The target is the Populus protein PHLOEM PROTEIN 2-LIKE A9-like.

Target sequence: MSTSSEKSSKGAPEGSQPPPPKGAGSGSPDVRNARKEKPGEPKKDEKGSSEGTGGRRVFKPKELKICWQEENQFWSIPKEDGRPVELLEVCWLDVSGEMPVTKGKAYEVSFMLSMNTKDSFGWEVPVTVMARIGKKGKYERKEIDLSKLSEEVKEFPPDKCRIEFKSDENTKNDEETLYFGLYEVWTNKWKGGLRIHGAIVQEIPAGINDPPPN

Starting binder sequence: QLLKAFEKLLSTVVRLLTKLVKKYESFIEYFRDDDNDDDSDDDDDDIPPPITLDAIISIAFSMIIRMLLRLLQ

Predicted structure:
Amino acid sequence: MSTSSEKSSKGAPEGSQPPPPKGAGSGSPDVRNARKEKPGEPKKDEKGSSEGTGGRRVFKPKELKICWQEENQFWSIPKEDGRPVELLEVCWLDVSGEMPVTKGKAYEVSFMLSMNTKDSFGWEVPVTVMARIGKKGKYERKEIDLSKLSEEVKEFPPDKCRIEFKSDENTKNDEETLYFGLYEVWTNKWKGGLRIHGAIVQEIPAGINDPPPN
Amino acid sequence: QLLKAFEKLLSTVVRLLTKLVKKYESFIEYFRDDDNDDDSDDDDDDIPPPITLDAIISIAFSMIIRMLLRLLQ
């Protein structure tokens, strides 16, 4: 006679909130080729899409501002183009760049890094990639871990530092400057062995996640 | 000789301190709380960690000592 009272509370259906790593990348990061994480490996042919295609900008080390680069006790700057600069030792890591950007677009920033593993040290502290648009823009930042970086060149952060130049009414100009950098300036830790091959800024159309235009 | 080394040391220290002061001033702008009277966006972790005066002094001292040791070799 009383068999109808236990249905309802089953499945607090809310228990499925995964602890998402949403702190990283906030917003919807995988915009284009979402999930196309595999095809890049069977390297087809030489890619015909060079820089410029898809809004990709590659900064060589000489196009970056490297704090202390004039002190040869801290940085090794190669004479040849195309070779990385190598950090010998500093306790103030500060490498930055800038480029013009256009309202209504988003950008992903990364650095091409490798490590001189015979002479590396001091990377147990986190290093930060940061970006902002305009001198008063809010920073987007990503901490990276270089303690396991090998001699192989890799891009950091692996999920990129994404920043958007929003096109709301508070931005009067259609153009601004993106400022970005690689920093560790918060500890008195001497660090060395890092090689910087360059930086990449990839333009992403900001309307990918927007509602369809009409 | 010794006088030249001293002059080079002083020049290097001045250049180092100038760079550090400029970087400190740049980072202070990240932490200007008095500018945002709107408290809707206070206390979150998007703001870069502040660089403290103690860190600046420690970094400057470490770099000066390292340069001095190299100059005296």

All structures here are predicted, and every effect on binding is computed from them rather than measured.

## Mutant 1

Problem: In the starting binder, the first parent, L20 of helix 1 rests against target W68 and W92. What does L20V do?

Solution: It ranks about level, so the parent stays. The mutant cannot be placed reliably on the target, which leaves valine's contacts unknown.

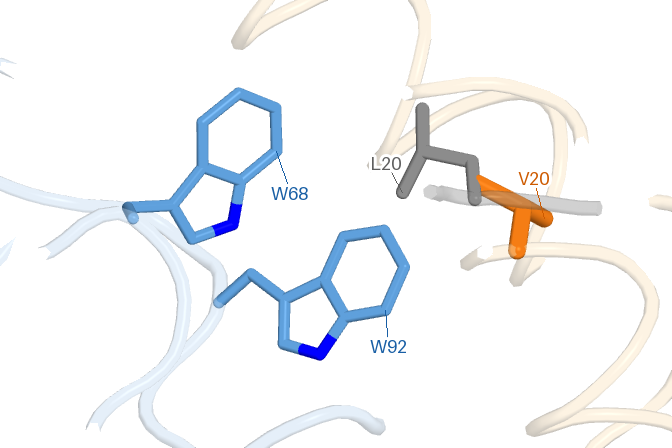
L20V near target W68 and W92, with the old side chain gray, the new one orange and target residues blue. Here and below, any dashes link polar atoms that lie close in one sampled model; the text counts only contacts that most of the models share.

## Mutant 2

Problem: Binder R15 forms a salt bridge with target E71, Y30 grazes target R132 and Y139, and loop residue I47 grazes target R141. How do R15Q, Y30F and I47L fare together?

Solution: They are predicted to be harmless but are not kept. Q15 loses the bridge, and binder K19 stops packing against target W68. F30 meets target Y183 and hydrogen-bonds through its backbone to R132, while L47 reaches Y139. Gains and losses may cancel.

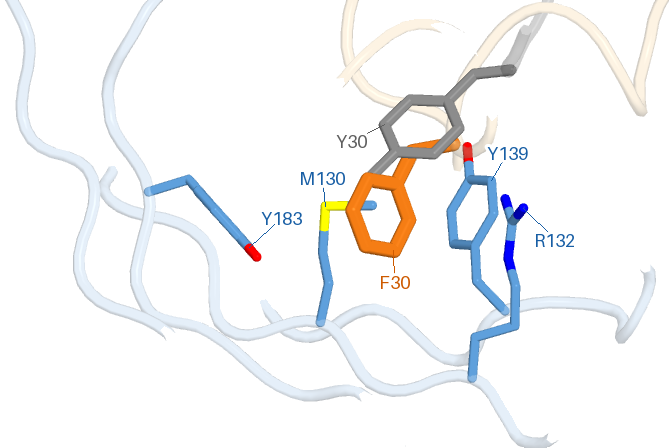
Y30F with target M130, R132, Y139 and Y183.

## Mutant 3

Problem: Binder K19 lies against target W68 and pairs with E70, and I47 skims target R141. On helix 2, M63 sits among target W68, F74, C91 and W190. What follows from K19V, I47Q and M63Y?

Solution: Predicted binding is essentially unchanged, and the parent remains. V19 still touches target W68, and Q47 meets Y139. Y63 keeps methionine's partners, adds V90, and hydrogen-bonds to W68 and the C91 backbone, perhaps offsetting the lost salt bridge.

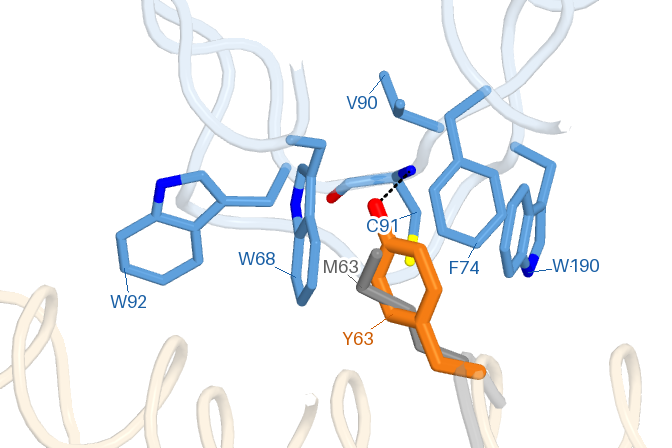
M63Y among target W68, F74, V90, C91 and W190.

## Mutant 4

Problem: Binder F27 contacts target V185, I47 brushes R141, and P48 leans on M130. Where does a mutant with F27V, I47F and P48L rank?

Solution: About level with the parent, which stays. Its placement on the target is uncertain, so the tie says little about what these positions tolerate.

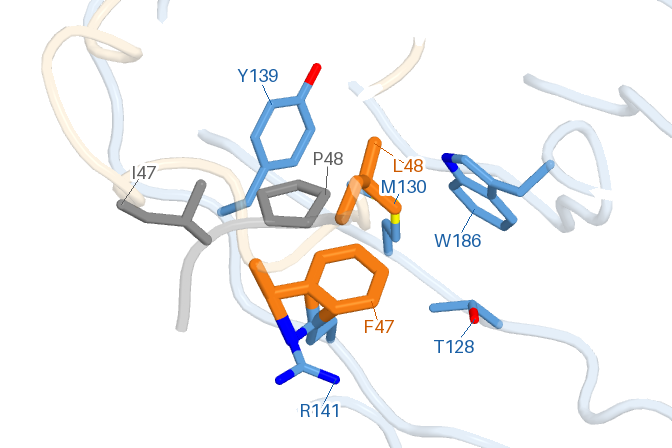
P48L and I47F near target M130, Y139, R141 and W186.

## Mutant 5

Problem: Binder Y30, on helix 1, only grazes target R132 and Y139. What is the effect of Y30M alone?

Solution: It is predicted to improve binding greatly and becomes the parent. M30 settles against target M130 and Y183, with a backbone hydrogen bond to R132. Elsewhere, binder I59 gains target T187, while binder R66 loses its packing with E89. A slim, flexible, nonpolar side chain probably fits this surface better than a rigid ring.

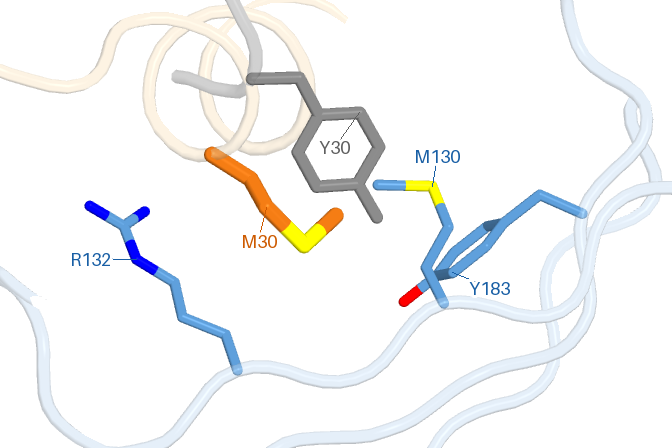
Y30M with target M130, R132 and Y183.

## Mutant 6

Problem: Binder S26, on helix 1, has no consistent partner on the target. What happens with S26R?

Solution: The mutant is far less likely to bind, by the model, and is dropped. No dependable complex emerges to explain this, though a long, positive side chain may suit these surroundings poorly.

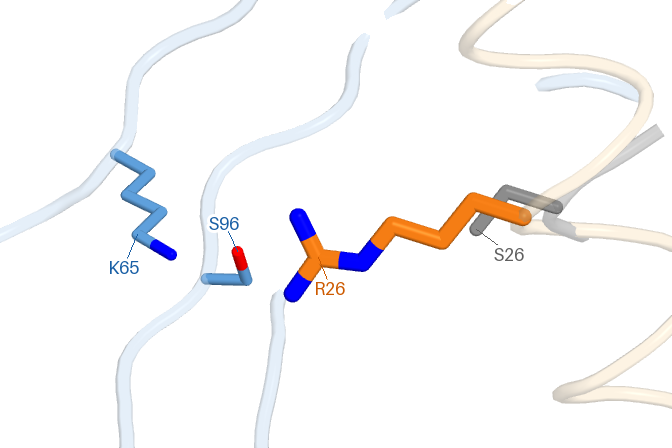
S26R near target K65 and S96.

## Mutant 7

Problem: Binder F27 now nestles among target M130, Y183, V185 and W186. The P49 backbone hydrogen-bonds to W186, and S58 touches and hydrogen-bonds to target N188. How do F27A, P49A and S58Y compare with the parent?

Solution: They rank far lower and are discarded, with no trustworthy pose. Removing a ring from a hydrophobic cluster or crowding N188 could be costly, but no single mutation can be blamed.

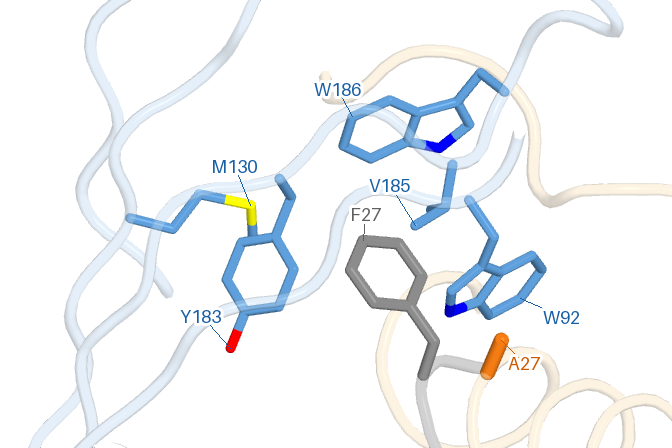
F27A with target W92, M130, Y183, V185 and W186.

## Mutant 8

Problem: Binder M30 packs against target M130 and Y183, its backbone bonded to R132. What does M30I change?

Solution: It is computed to be strongly unfavorable, so methionine stays. I30 merely brushes target Y139, and the binder shifts, with S58 and I59 losing packing against target N188 and T187. Hydrophobicity alone seems insufficient, as shorter, branched isoleucine may lack methionine's reach.

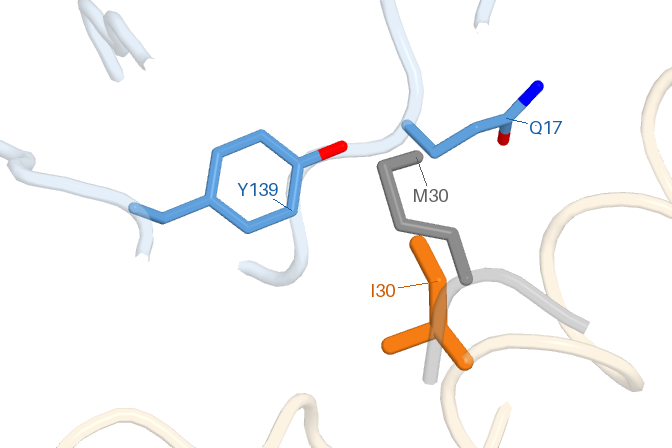
M30I with target Q17 and Y139.

## Mutant 9

Problem: Binder D34 lies in the acidic loop between the helices, without a lasting target contact. Does D34V matter?

Solution: It is predicted to impair binding severely and is rejected. V34 makes no stable contact either, yet the binder moves: L16 leaves target E71 and F74, and K23 leaves C67. Direct contacts do not explain this; altered loop shape or charge might.

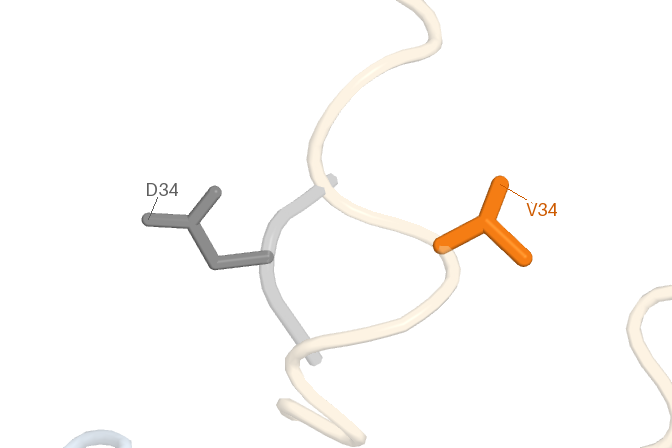
D34V, with no target residue close enough to be drawn.

## Mutant 10

Problem: Binder F27 sits against target M130, Y183, V185 and W186, while D35 and P50 lightly touch target K136 and W186, respectively. What do F27Y, D35N and P50K do?

Solution: The combination ranks lower and is not kept. In a shifted pose, Y27 hydrogen-bonds to target D94 and touches W92 and V185, abandoning M130, Y183 and W186. N35 meets target K138, and K50 finds no regular partner. The hydroxyl may draw the ring out of its cluster, though the other mutations could contribute.

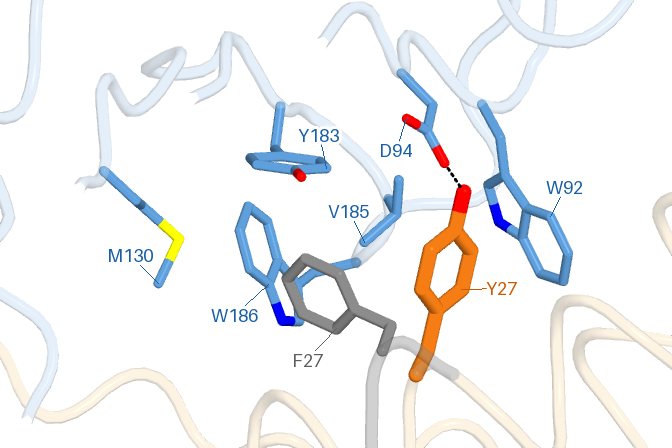
F27Y with target W92, D94, M130, Y183, V185 and W186.

## Mutant 11

Problem: On helix 2, binder R66 forms a salt bridge with target E89 and lies against W190. How does R66N fare?

Solution: It is predicted to be harmful, so arginine stays. N66 still touches target W190 and hydrogen-bonds to E89, but the pose moves. In this parent, a short neutral amide apparently does not fully replace the charge pair.

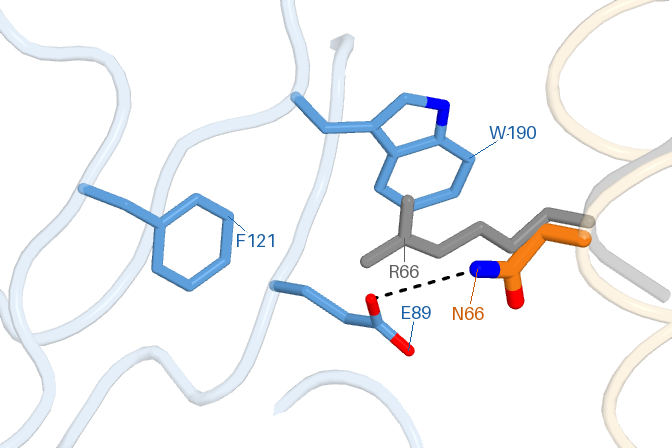
R66N with target E89, F121 and W190.

## Mutant 12

Problem: Binder L20 contacts target W68 and W92, M30 engages M130, Y183 and R132, and P48 skims T128, R141 and E143. What comes of L20F, M30Y and P48F?

Solution: The mutant is less likely to bind, by the model, and the parent stands. The binder repositions, with F20 retaining only target W92 and Y30 just grazing K136, although F48 gains M130, Y139 and W186. Giving up methionine is a plausible cause, since Y30M helped the prediction on its own.

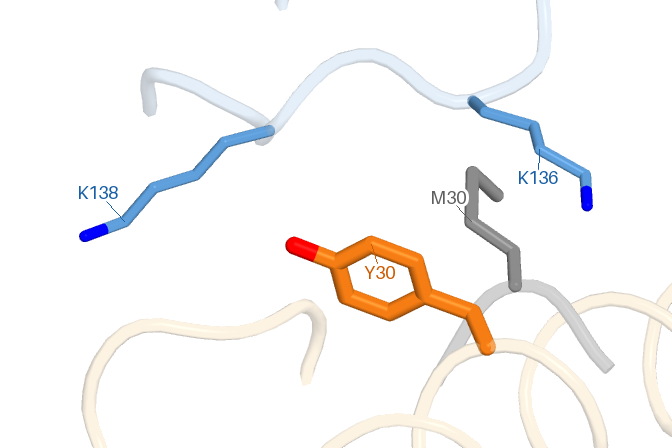
M30Y near target K136 and K138.

## Mutant 13

Problem: Binder F31, on helix 1, contacts target M130, Y139 and W186. R32 brushes target R132, and loop residue D42 has no persistent partner. What is the effect of F31W, R32A and D42E?

Solution: They are computed to be favorable, and all pass into the new parent. W31 spreads over target M130, A131, R132, Y139 and Y183, hydrogen-bonding to Y183. A32 and E42 remain marginal. As the pose adjusts, binder Y24 reaches target W92 and binder M30 reaches K135. Tryptophan's broad ring and polar NH may help, as may removing a positive charge near R132, but neither is tested alone.

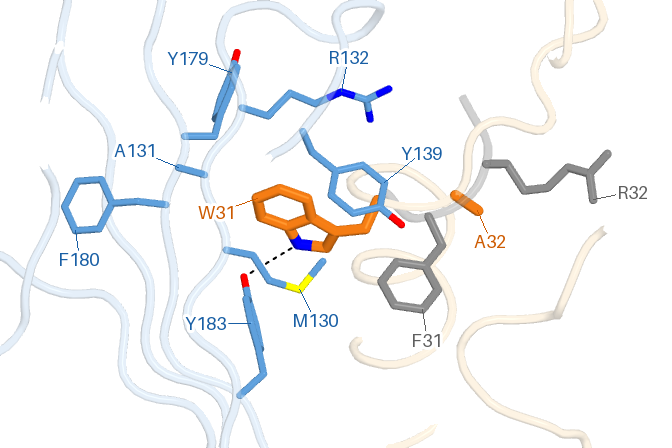
F31W and R32A with target M130, A131, R132, Y139 and Y183.

## Mutant 14

Problem: Binder I47 and P49 now lack consistent target contacts, while M67 on helix 2 rests on target F74. How do I47G, P49A and M67Q rank?

Solution: They rank higher and together form the next parent. The binder resettles: G47 skims target R141, the A49 backbone hydrogen-bonds to W186, and P48 packs against M130. Binder Q67 and R70 both hydrogen-bond to target Q73. A more pliable loop and a polar partner for Q73 are plausible reasons, but their shares cannot be separated.

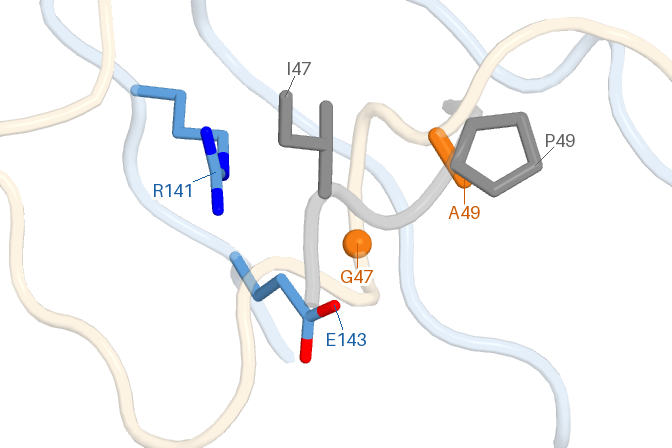
P49A and I47G near target R141 and E143.

## Mutant 15

Problem: Binder S26 still has no regular target contact. What does S26R do in this parent?

Solution: It is predicted to impair binding and is left out. R26 lands close to target K65, and binder P48 loses target Y139 as the pose shifts. Repulsion between the positive charges is a likely cause, which could also account for mutant 6.

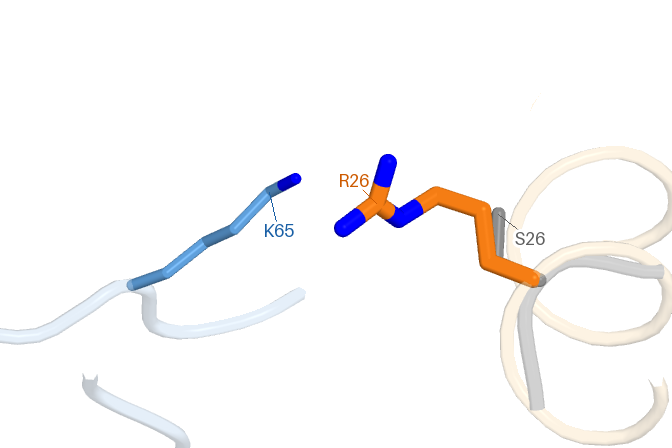
S26R near target K65.

## Mutant 16

Problem: Binder R66 still pairs with target E89 and rests on W190. What does R66N do here?

Solution: It is predicted to be neutral, and the parent is retained. N66 again hydrogen-bonds to target E89 and touches W190, while binder S62 gains packing against W190 in a shifted pose. Compared with mutant 11, this suggests that the salt bridge's value depends on the rest of the interface.

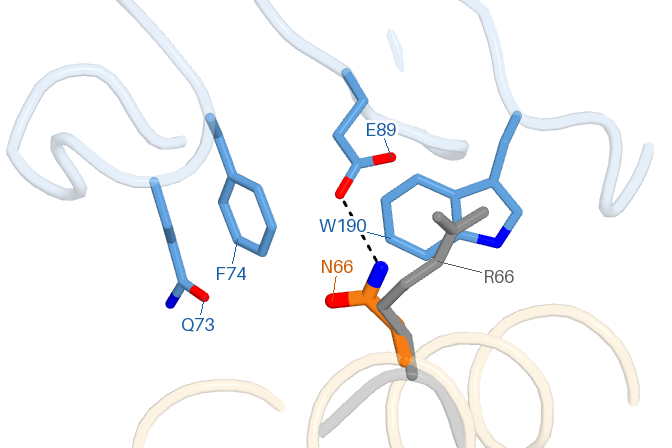
R66N with target Q73, F74, E89 and W190.

## What the target wants

The best design is mutant 14, carrying Y30M, F31W, R32A, D42E, I47G, P49A and M67Q. It ranks far higher than the start, and its interface is predicted with confidence.

Final binder sequence: QLLKAFEKLLSTVVRLLTKLVKKYESFIEMWADDDNDDDSDEDDDDGPAPITLDAIISIAFSMIIRQLLRLLQ

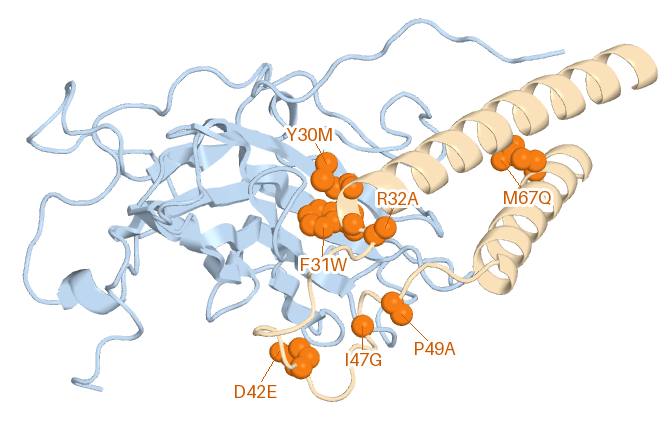
The final complex, with the target pale blue, the binder pale orange and side chains that differ from the start as orange spheres.

The predictions favor nonpolar cover for the target's patch around M130, Y139 and Y183. Flexible methionine at binder position 30 has the clearest support, flanked by phenylalanine at 27 and tryptophan at 31, whose evidence comes only from combined mutations. Binder L16, L20, Y24, I51, I56, I59 and M63 supply hydrophobic packing around target W68, W92 and W190, though most were never varied.

Polar partners complete the modelled interface. Binder R15, K19 and R66 pair with target E71, E70 and E89, although the charge at 66 appears dispensable in the final design. Small S58 and S62 hydrogen-bond to target N188 and W190, Q67 and R70 to Q73, and the A49 backbone to W186.

The predictions disfavor isoleucine or tyrosine at binder position 30, arginine at 26 near target K65, and valine in place of D34, even though that loop residue makes no lasting contact.